Editing a minibinder against a putative Acidobacteriota methyltransferase

Target, a putative S-adenosylmethionine-dependent methyltransferase from Acidobacteriota (possibly one domain of it): MPAVDPLARAQALVTRTLTVEPAPRVIEAGCGARAHLAYPAGARVVGIDILRSQLLRNGEACRLAQGDVTALPVASASADLVVCWDVLEHLPAPERAIAEMARVLRPGGLAVVALPNILSLKGLVTRFTPWWFHVWVYRRVLGDRSVGTDGSDQFPTALRWVLRPSGLRHLATTHGLSVEALHLYEGPVPQHLRRRHRAADVALSIAGAVTRTLSAGHYDTTLSDMIVVLSRPAAGRA

Starting design, a 67-residue minibinder: MSEKEIKKILKFVFLDTIIMDILDNQIKETERNGGGLSDEEIQEIIDKVLKKFDKAYDKLLEDYKNS

Co-folded model of the target and the binder:
């Protein structure tokens, strides 16, 4: 049977939840203004991109605020949707971000979280490849001699083991959230790489087929990304 | 599948993986600094960067043929 598109699945859940309210409140926590989901007309979207507000308040707090969804400036039980896209993998304590999402959601509200799959080939190679090698590839292959100079955020992505699928299910349950969906998928970058280079397409397809076969269909190392939809249970609903 | 063919595939898979990580980081950095990027703008960034890797794939294939 064909797989359901995980992004379309997440969008459908969001749409059903938000159309119950005439002016639903949406919190986009972290990572700027890039729209990943469509919201119904009348939605009140608040972007919590602390980078500018932290820079205005305190220069040293900028580093803490760049991925700091662990202390949202939002009242408890006030949001219908929280979106956390490509943020958790940068946090030293992603557990606190999950706790904050649970705190700010109304009963019946949703949280949508997207992050890299740390069990994917990309996640594993990134975790175990020295940073100097990434810089070397960047400079020698891309021809960008400015890489490694001051002025760019060079903290490597430190994928915490707690952010694997089973870890996220556990964190959600610990904070009273239900997992409505958890999907692994191949993101747009590897898809474009395959379209650009047949050698990449062949190599990645073989890696995926081998890992699917060896795991009896339970694991595909090429699924580079994960999207999770969490809900805060509604009062008086089954 | 022969040992030589497995090693060849692994070299390309490793290169592909490093490229994917670099691209993901560049897209995220651009979004953080500029914000407001549309899906089309993101795709244009991916296309421009991937064009630079055309030479790396050609070089890897040439090095492999010479081994």
């Amino acid at each position: 049977m064909p797989a359901v598109d995980p992004l379309a699945r997440a969008q459908a859940l969001v749409t059903r939840t938000l159309t119950v309210e005439p002016a639903p409140r949406v919190i986009e926590a972290g990572c700027g203004a890039r729209a990943h989901l469509a919201y119904p007309a009348g939605a009140r979207v608040v972007g919590i991109d602390i980078l500018r507000s932290q820079l205005l308040r305190n220069g040293e707090a900028c580093r803490l605020a760049q991925g700091d969804v662990t202390a949202l400036p939002v009242a408890s039980a006030s949001a219908d949707l929280v979106v956390c896209w490509d943020v958790l993998e940068h946090l030293p304590a992603p557990e606190r971000a999950i706790a904050e999402m649970a705190r700010v959601l109304r009963p019946g509200g949703l949280a949508v979280v997207a992050l890299p799959n740390i069990l994917s080939l990309k996640g594993l190679v990134t975790r175990f490849t020295p940073w100097w090698f990434h810089v070397w590839v960047y400079r020698r292959v891309l021809g960008d001699r400015s890489v490694g100079t001051d002025g760019s955020d060079q903290f490597p992505t430190a994928l915490r083991w707690v952010l694997r699928p089973s870890g996220l299910r556990h964190l959600a349950t610990t904070h009273g959230l239900s997992v409505e969906a958890l999907h692994l998928y191949e993101g747009p970058v590897p898809q474009h790489l395959r379209r650009r280079h047949r050698a990449a397409d062949v190599a990645l397809s073989i890696a995926g087929a081998v890992t699917r076969t060896l795991s009896a269909g339970h694991y595909d190392t090429t699924l580079s990304d994960m999207i999770v939809v969490l809900s805060r249970p509604a009062a008086g609903r089954a | 599948m022969s040992e030589k063919e497995i090693k060849k595939i692994l070299k390309f898979v490793f290169l592909d993986t490093i490229i994917m990580d670099i691209l993901d980081n560049q897209i995220k950095e651009t979004e953080r600094n500029g914000g407001g990027l549309s899906d089309e703008e993101i795709q244009e960034i991916i296309d421009k960067v991937l064009k630079k890797f055309d030479k790396a794939y050609d070089k890897l294939l040439e090095d492999y043929k010479n081994s």

The site on the target is made mostly of helices and loops. It offers nonpolar side chains, including L121, V125, F133, V189 and L193, among charged ones such as R57, D86, K122 and R196. All structures and binding effects described here are computer predictions, with no laboratory measurement behind them.

Each mutant is made from the current lead, the best design so far, and compared with it. From here on, target residues are labelled as such, and all others belong to the binder.

Mutant 1. Should D21T and K28E be adopted, the target is predicted to be held more weakly. The edits remove one charge from helix 1 and reverse another. Neither the starting design nor the mutant can be placed reliably on the target, so there are no contacts to explain the loss. The starting design remains the current lead.

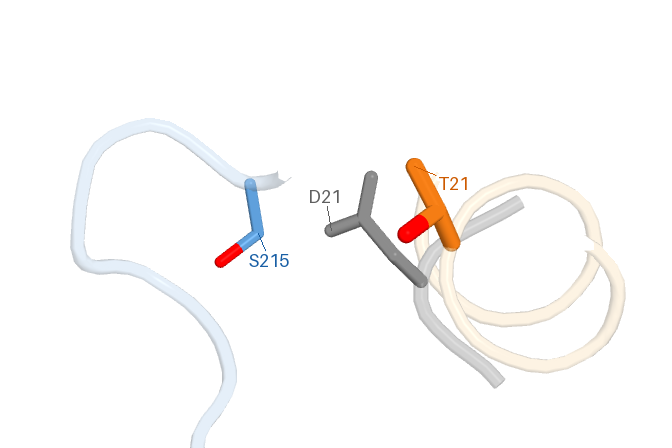
D21T near target S215, with the old binder laid onto the new pose; the old side chain is gray, the new one orange and the target's residues blue. Here and below, any dashes link polar atoms that lie close in one sampled model; the text goes by what most predictions agree on, which may be fewer bonds.

Mutant 2. The mutant with T17I and G34A may well bind more tightly than the current lead, as modelled. The binder now has a well-defined position, with I17 of helix 1 lying against target L121, K122 and V125. Trading threonine's hydroxyl for a larger hydrocarbon side chain plausibly suits these two nonpolar residues and the lysine's carbon stem. A34, in the loop between the helices, only grazes target R57. The contacts point toward I17, but neither edit is tested alone. Both are carried forward.

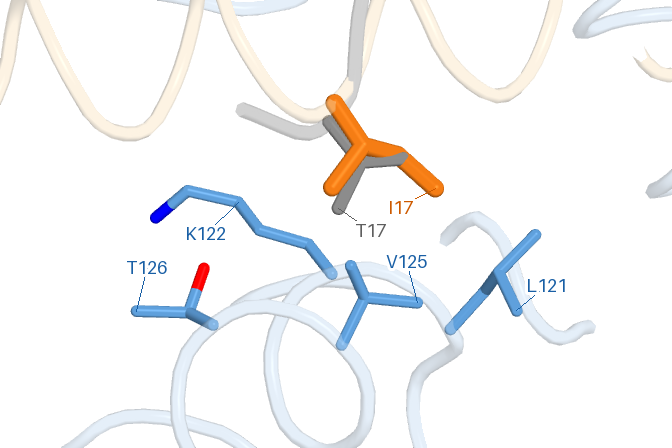
T17I beside target L121, K122, V125 and T126.

Mutant 3. The predicted effect of I9V with I18W is that binding gets weaker. In the current lead, these helix 1 residues make nonpolar contacts, I9 with target A203 and I18 with target F133 and V137. The mutant sits differently: V9 just brushes target L193, and W18 finds no lasting partner. Tryptophan may be too bulky for the isoleucine's place, though the shorter valine could also contribute. Neither edit is kept.

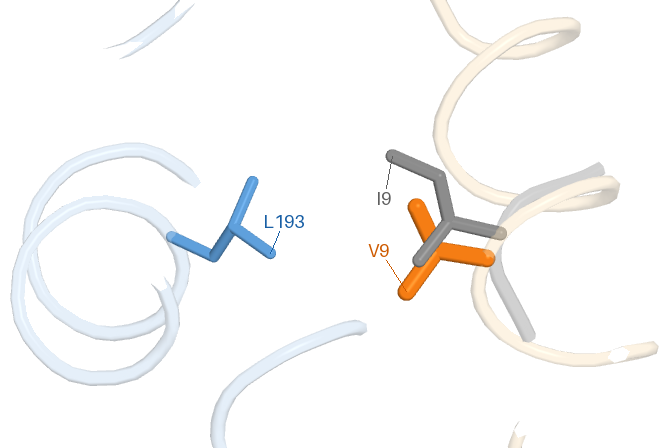
I9V near target L193, with the old binder laid onto the new pose.

Mutant 4. One would expect the mutant with I22V and N33Q to bind about as tightly as the current lead. In helix 1, V22 rests against target Y138 as I22 does, suggesting that this contact can spare a carbon. At the end of that helix, N33 only skims target R57, so Q33 probably gives up little by making no steady contact. The current lead stays.

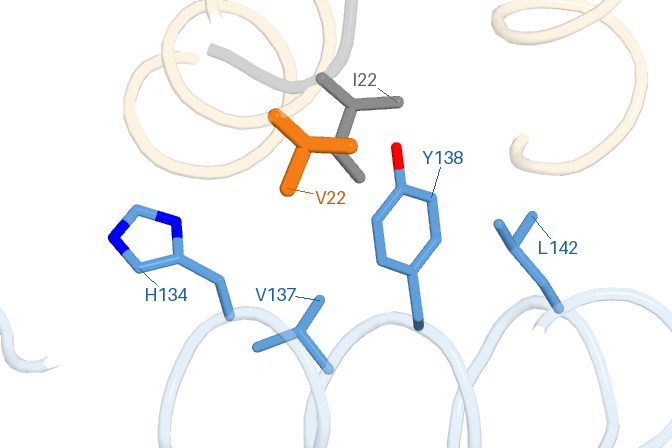
I22V with target H134, V137, Y138 and L142.

Mutant 5. With D24H and N25Q, computed binding drops sharply. In the current lead, D24 of helix 1 forms a salt bridge with target K122, while N25 lightly touches target H134. The mutant has no dependable placement. Histidine is mostly neutral and cannot stand in for a carboxylate, so losing the charge pair is a reasonable explanation, although N25Q may share the blame. Both edits are dropped.

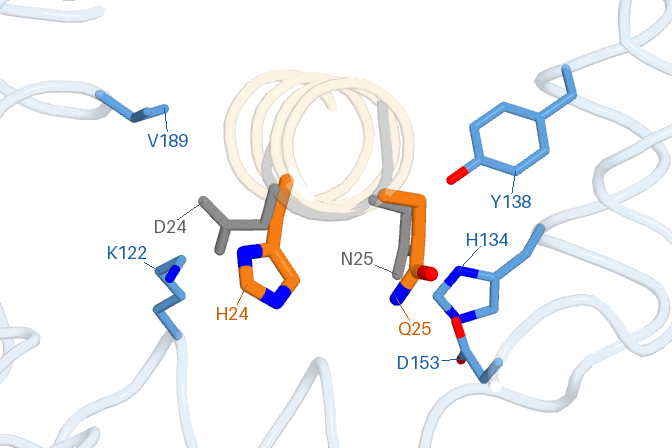
D24H and N25Q laid onto the earlier pose, near target K122, H134, Y138 and V189.

Mutant 6. Should K51H and D54E be adopted, the target is expected to be held more weakly. Both lie in helix 2, where K51 leans on target R196. D54 forms a salt bridge with that arginine and also touches and hydrogen-bonds to target H197. The mutant's position is uncertain. Glutamate keeps the charge but reaches farther, which may upset this arrangement; the histidine's part cannot be separated out. The current lead is unchanged.

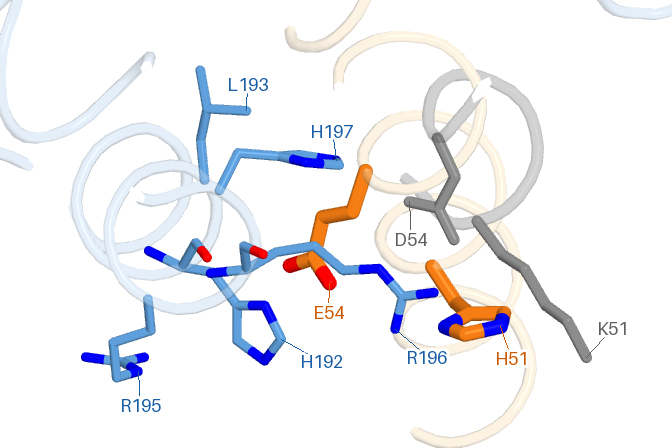
K51H and D54E laid onto the earlier pose, near target H192, R195, R196 and H197.

Mutant 7. By prediction, the mutant with D47E and K52H may well bind far less tightly than the current lead. Before these helix 2 edits, D47 has no stable contact with the target and K52 lies against target L142. Afterward, no reliable binding position emerges. Such sparse contacts do not explain so large a loss. Neither edit is retained.

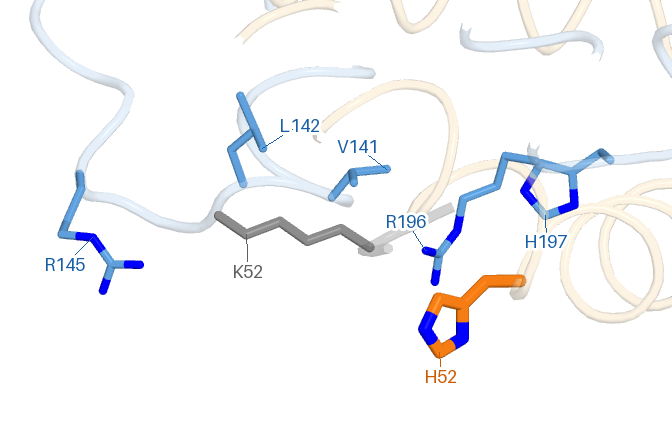
K52H laid onto the earlier pose, near target V141, L142 and R145.

Mutant 8. The expected effect of N33I with A34L is that binding gets much weaker. N33 and A34 sit where helix 1 turns into the loop, each just reaching target R57. The mutant cannot be placed with confidence. Two bulky nonpolar groups may be poorly suited to a turn beside a charged arginine, but the faint original contacts offer little evidence. The edits are discarded.

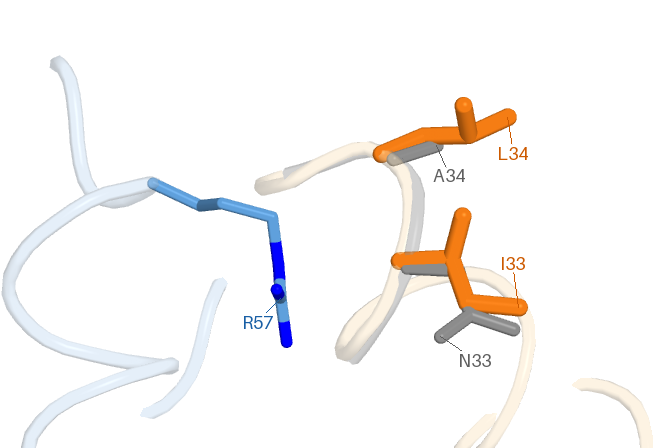
N33I and A34L laid onto the earlier pose, beside target R57.

Mutant 9. One would expect the mutant with F14I and I27N to bind far more weakly than the current lead. On helix 1, the F14 ring nestles against target V125 and F133, and I27 grazes target V189. The mutant lacks a settled position. One edit removes an aromatic ring and the other turns a hydrocarbon side chain polar, so both could erode nonpolar packing. The current lead stands.

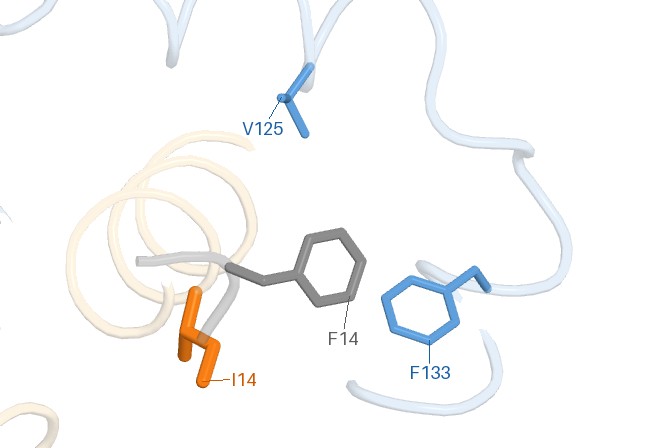
F14I laid onto the earlier pose, beside target V125 and F133.

Mutant 10. With R32Q and D54T, modelled binding falls steeply. R32, late in helix 1, has a backbone hydrogen bond with target R57, while D54 engages target R196 and H197. No trustworthy placement remains after the edits. Glutamine could in principle preserve a backbone bond, whereas threonine cannot preserve the salt bridge to target R196. That casts suspicion on D54T without isolating it. Neither edit goes forward.

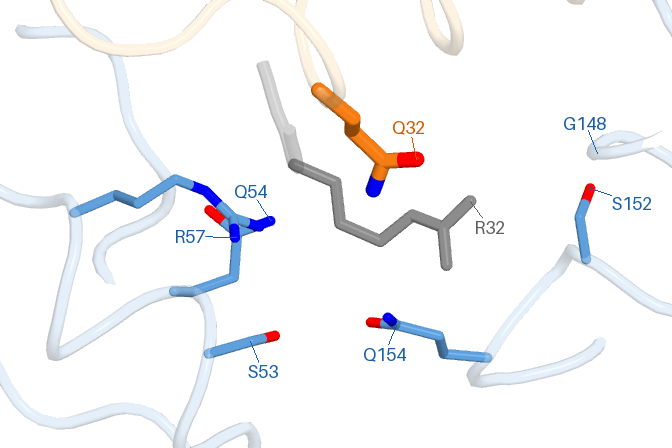
R32Q laid onto the earlier pose, near target Q54, R57, S152 and Q154.

Mutant 11. Should V13F, D24A and E31V be adopted, the target is predicted to be held far more weakly. Along helix 1, V13 meets target L121 and A203, D24 pairs with target K122, and E31 skims target A33, R34, Q54 and R57. The mutant's contacts cannot be assigned reliably. As in mutant 5, removing the D24 charge accompanies a large loss, although crowding by phenylalanine or the change at position 31 could also matter. All three edits are dropped.

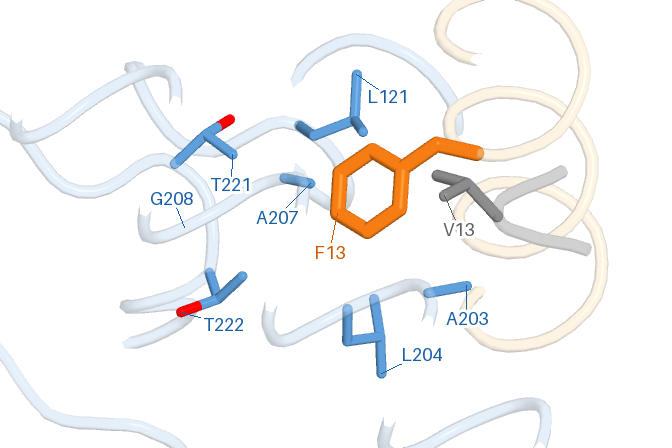
V13F laid onto the earlier pose, near target L121, A203, L204 and A207.

Mutant 12. The mutant with D16V, F53L and D54L may well bind less tightly than the current lead, as computed. Beforehand, D16 of helix 1 lies against target L193, A200 and L204, and F53 of helix 2 against target V137 and V141. Valine might seem a good match for the first patch, but the mutant has no clear placement. Leucine at 54 can form neither the salt bridge to target R196 nor a side-chain hydrogen bond to target H197, which may contribute, as may losing the F53 ring. The current lead stays.

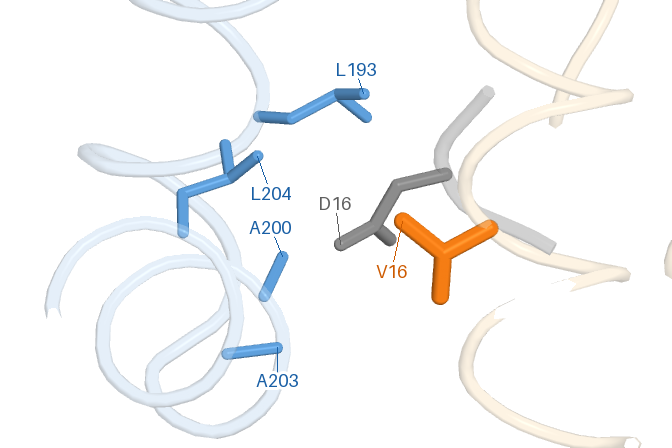
D16V with target L193, A200, A203 and L204.

Mutant 13. The predicted effect of Q43M with D47L is that binding gets much weaker. In helix 2, Q43 rests on target H192 and hydrogen-bonds to it, while D47 has no regular partner. Where the mutant sits is unclear. Methionine lacks glutamine's amide and would probably lose that bond. However, both mutants that alter D47 fare badly, so an indirect role for it remains possible. Neither edit is kept.

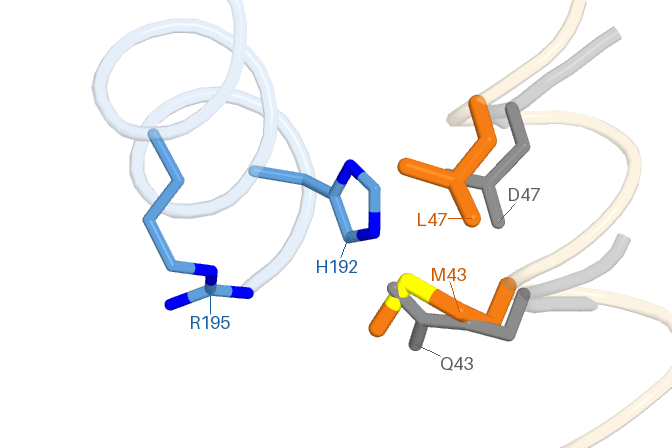
Q43M and D47L laid onto the earlier pose, near target H192 and R195.

Mutant 14. One would expect the mutant with I42V, I45K and K52D to bind far more tightly than the current lead. All three lie in helix 2. V42 settles against target R34, which I42 only brushes; position 45 has no steady contact either way; and D52 gives up the lysine's contact with target L142. The binder also shifts. On helix 1, F12 moves from target A199 to target H197, V13 gains target A200 and L15 gains target V137, while I9 leaves target A203 and D16 leaves target L204. The benefit may come from this reseating, perhaps helped by the redistributed charge, but no single edit can be credited. All three enter the current lead.

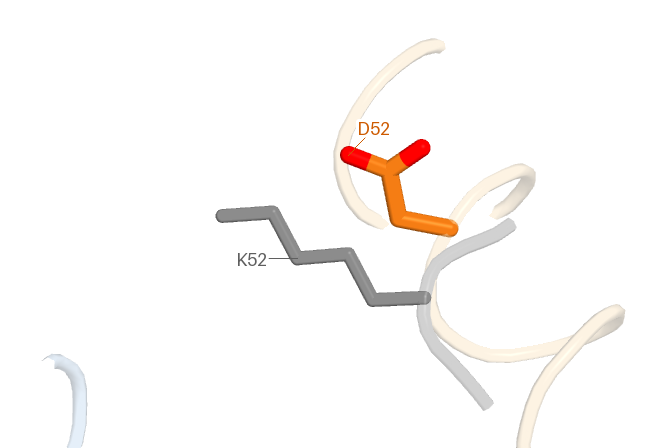
K52D, with the old binder laid onto the new pose and no target residue close enough to draw.

Mutant 15. With D21H and R32N, predicted binding drops sharply. In the current lead, D21 of helix 1 touches target K122 and T126, forming a salt bridge with the lysine. H21 touches target T126 and H134, and the bridge is gone. R32 pairs with target D49, hydrogen-bonds to the backbone of target G30 and A33, and lies against target G32 and Q54, whereas the shorter N32 merely grazes target A33 and Q54. Elsewhere, D16 loses target A200. The missing salt bridges and hydrogen bonds plausibly outweigh any relief from D24 and E29 moving away from the like charges of target D225 and D150. Both edits are rejected.

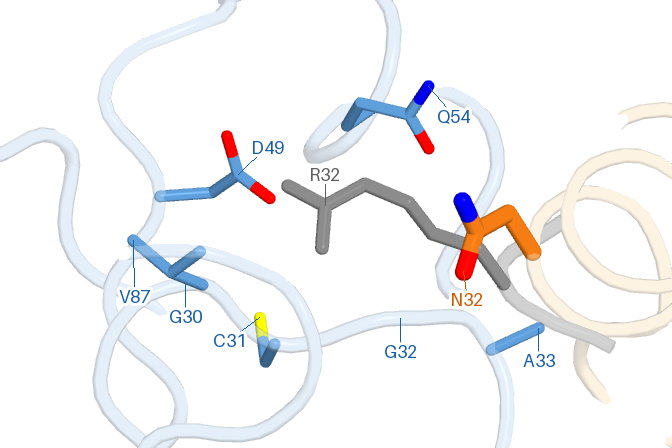
R32N with target G30, G32, A33, D49 and Q54.

Mutant 16. Should L23H and K55V be adopted, the target is expected to be held more tightly. H23 in helix 1 meets target V189 just as L23 does, and position 55 in helix 2 has no steady contact before or after, so the edited residues' own contacts do not explain the gain. Nearby, M20 now rests on target V189, D24 hydrogen-bonds to that residue's backbone, and I27 reaches target P188. Meanwhile F12 leaves target H197, and V13 leaves target A200 and A203. A closer fit around target P188 and V189 may more than repay those losses. Both edits are carried forward.

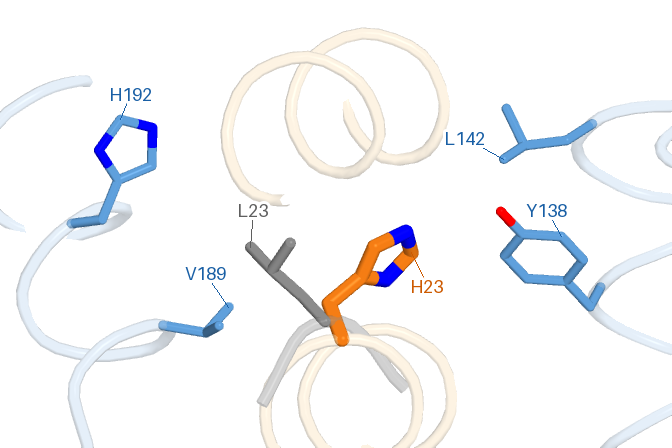
L23H with target Y138, L142, V189 and H192.

Mutant 17. The mutant with R32K and D58E may well bind about as tightly as the current lead, as modelled. R32 by now only skims target G30, G32, A33, D86 and V87, and K32 makes a backbone-to-backbone hydrogen bond with target A33. In helix 2, the D58 salt bridge to target R196 gives way to a hydrogen bond from E58 to target H197, and D54 loses its packing against target R196. Gains and losses appear to cancel, and the current lead is kept.

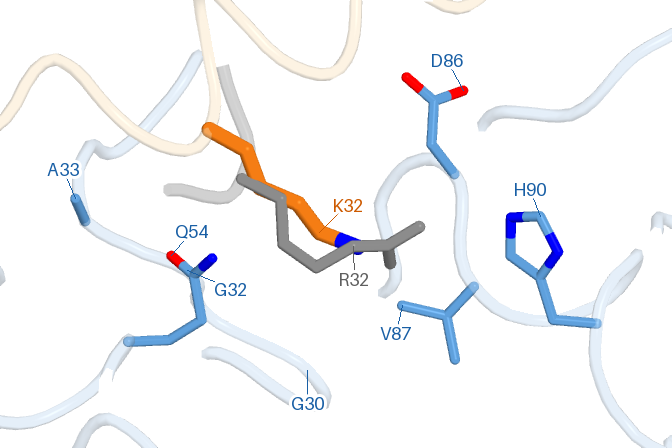
R32K with target G30, G32, A33, D86 and V87.

The best design overall is mutant 16, which carries T17I, L23H, G34A, I42V, I45K, K52D and K55V and is predicted to bind far more tightly than the start.

Final design: MSEKEIKKILKFVFLDIIIMDIHDNQIKETERNAGGLSDEEVQEKIDKVLKDFDVAYDKLLEDYKNS

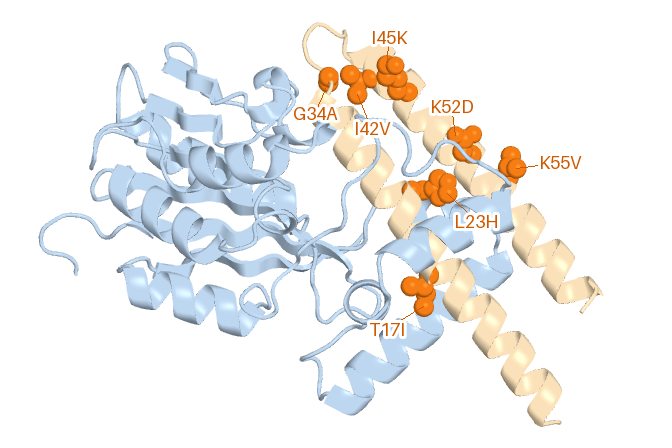
The whole final complex, with the target pale blue, the binder pale orange and side chains that differ from the start as orange spheres.

The predictions favor a binder with a nonpolar face on helix 1. F14, I17 and I18 cover the patch around target L121, V125, F133 and V137, suggesting an aromatic ring at 14 and branched hydrocarbon side chains at 17 and 18. M20, H23 and I27 cover target P188 to P190, and either isoleucine or valine serves at 22, against target Y138. Helix 2 adds the large side chains of L50, F53 and Y57 along target V189, H192, L193 and H197.

Around this packing, the predictions favor complementary charges: D21 and D24 for target K122, D54 and D58 for target R196, and K28 for target D86 and D225. A polar N33 adds a hydrogen bond to target R57. Charge-preserving edits at 32 and 58 are tolerated together, but every mutant that replaces D21, D24 or D54 fares worse, even with glutamate at 54. Also disfavored are mutants with tryptophan at 18, no ring at 14, bulky nonpolar residues at 33 and 34, or changes to Q43 or D47. Because every mutant combines edits, each preference at a single position remains an inference.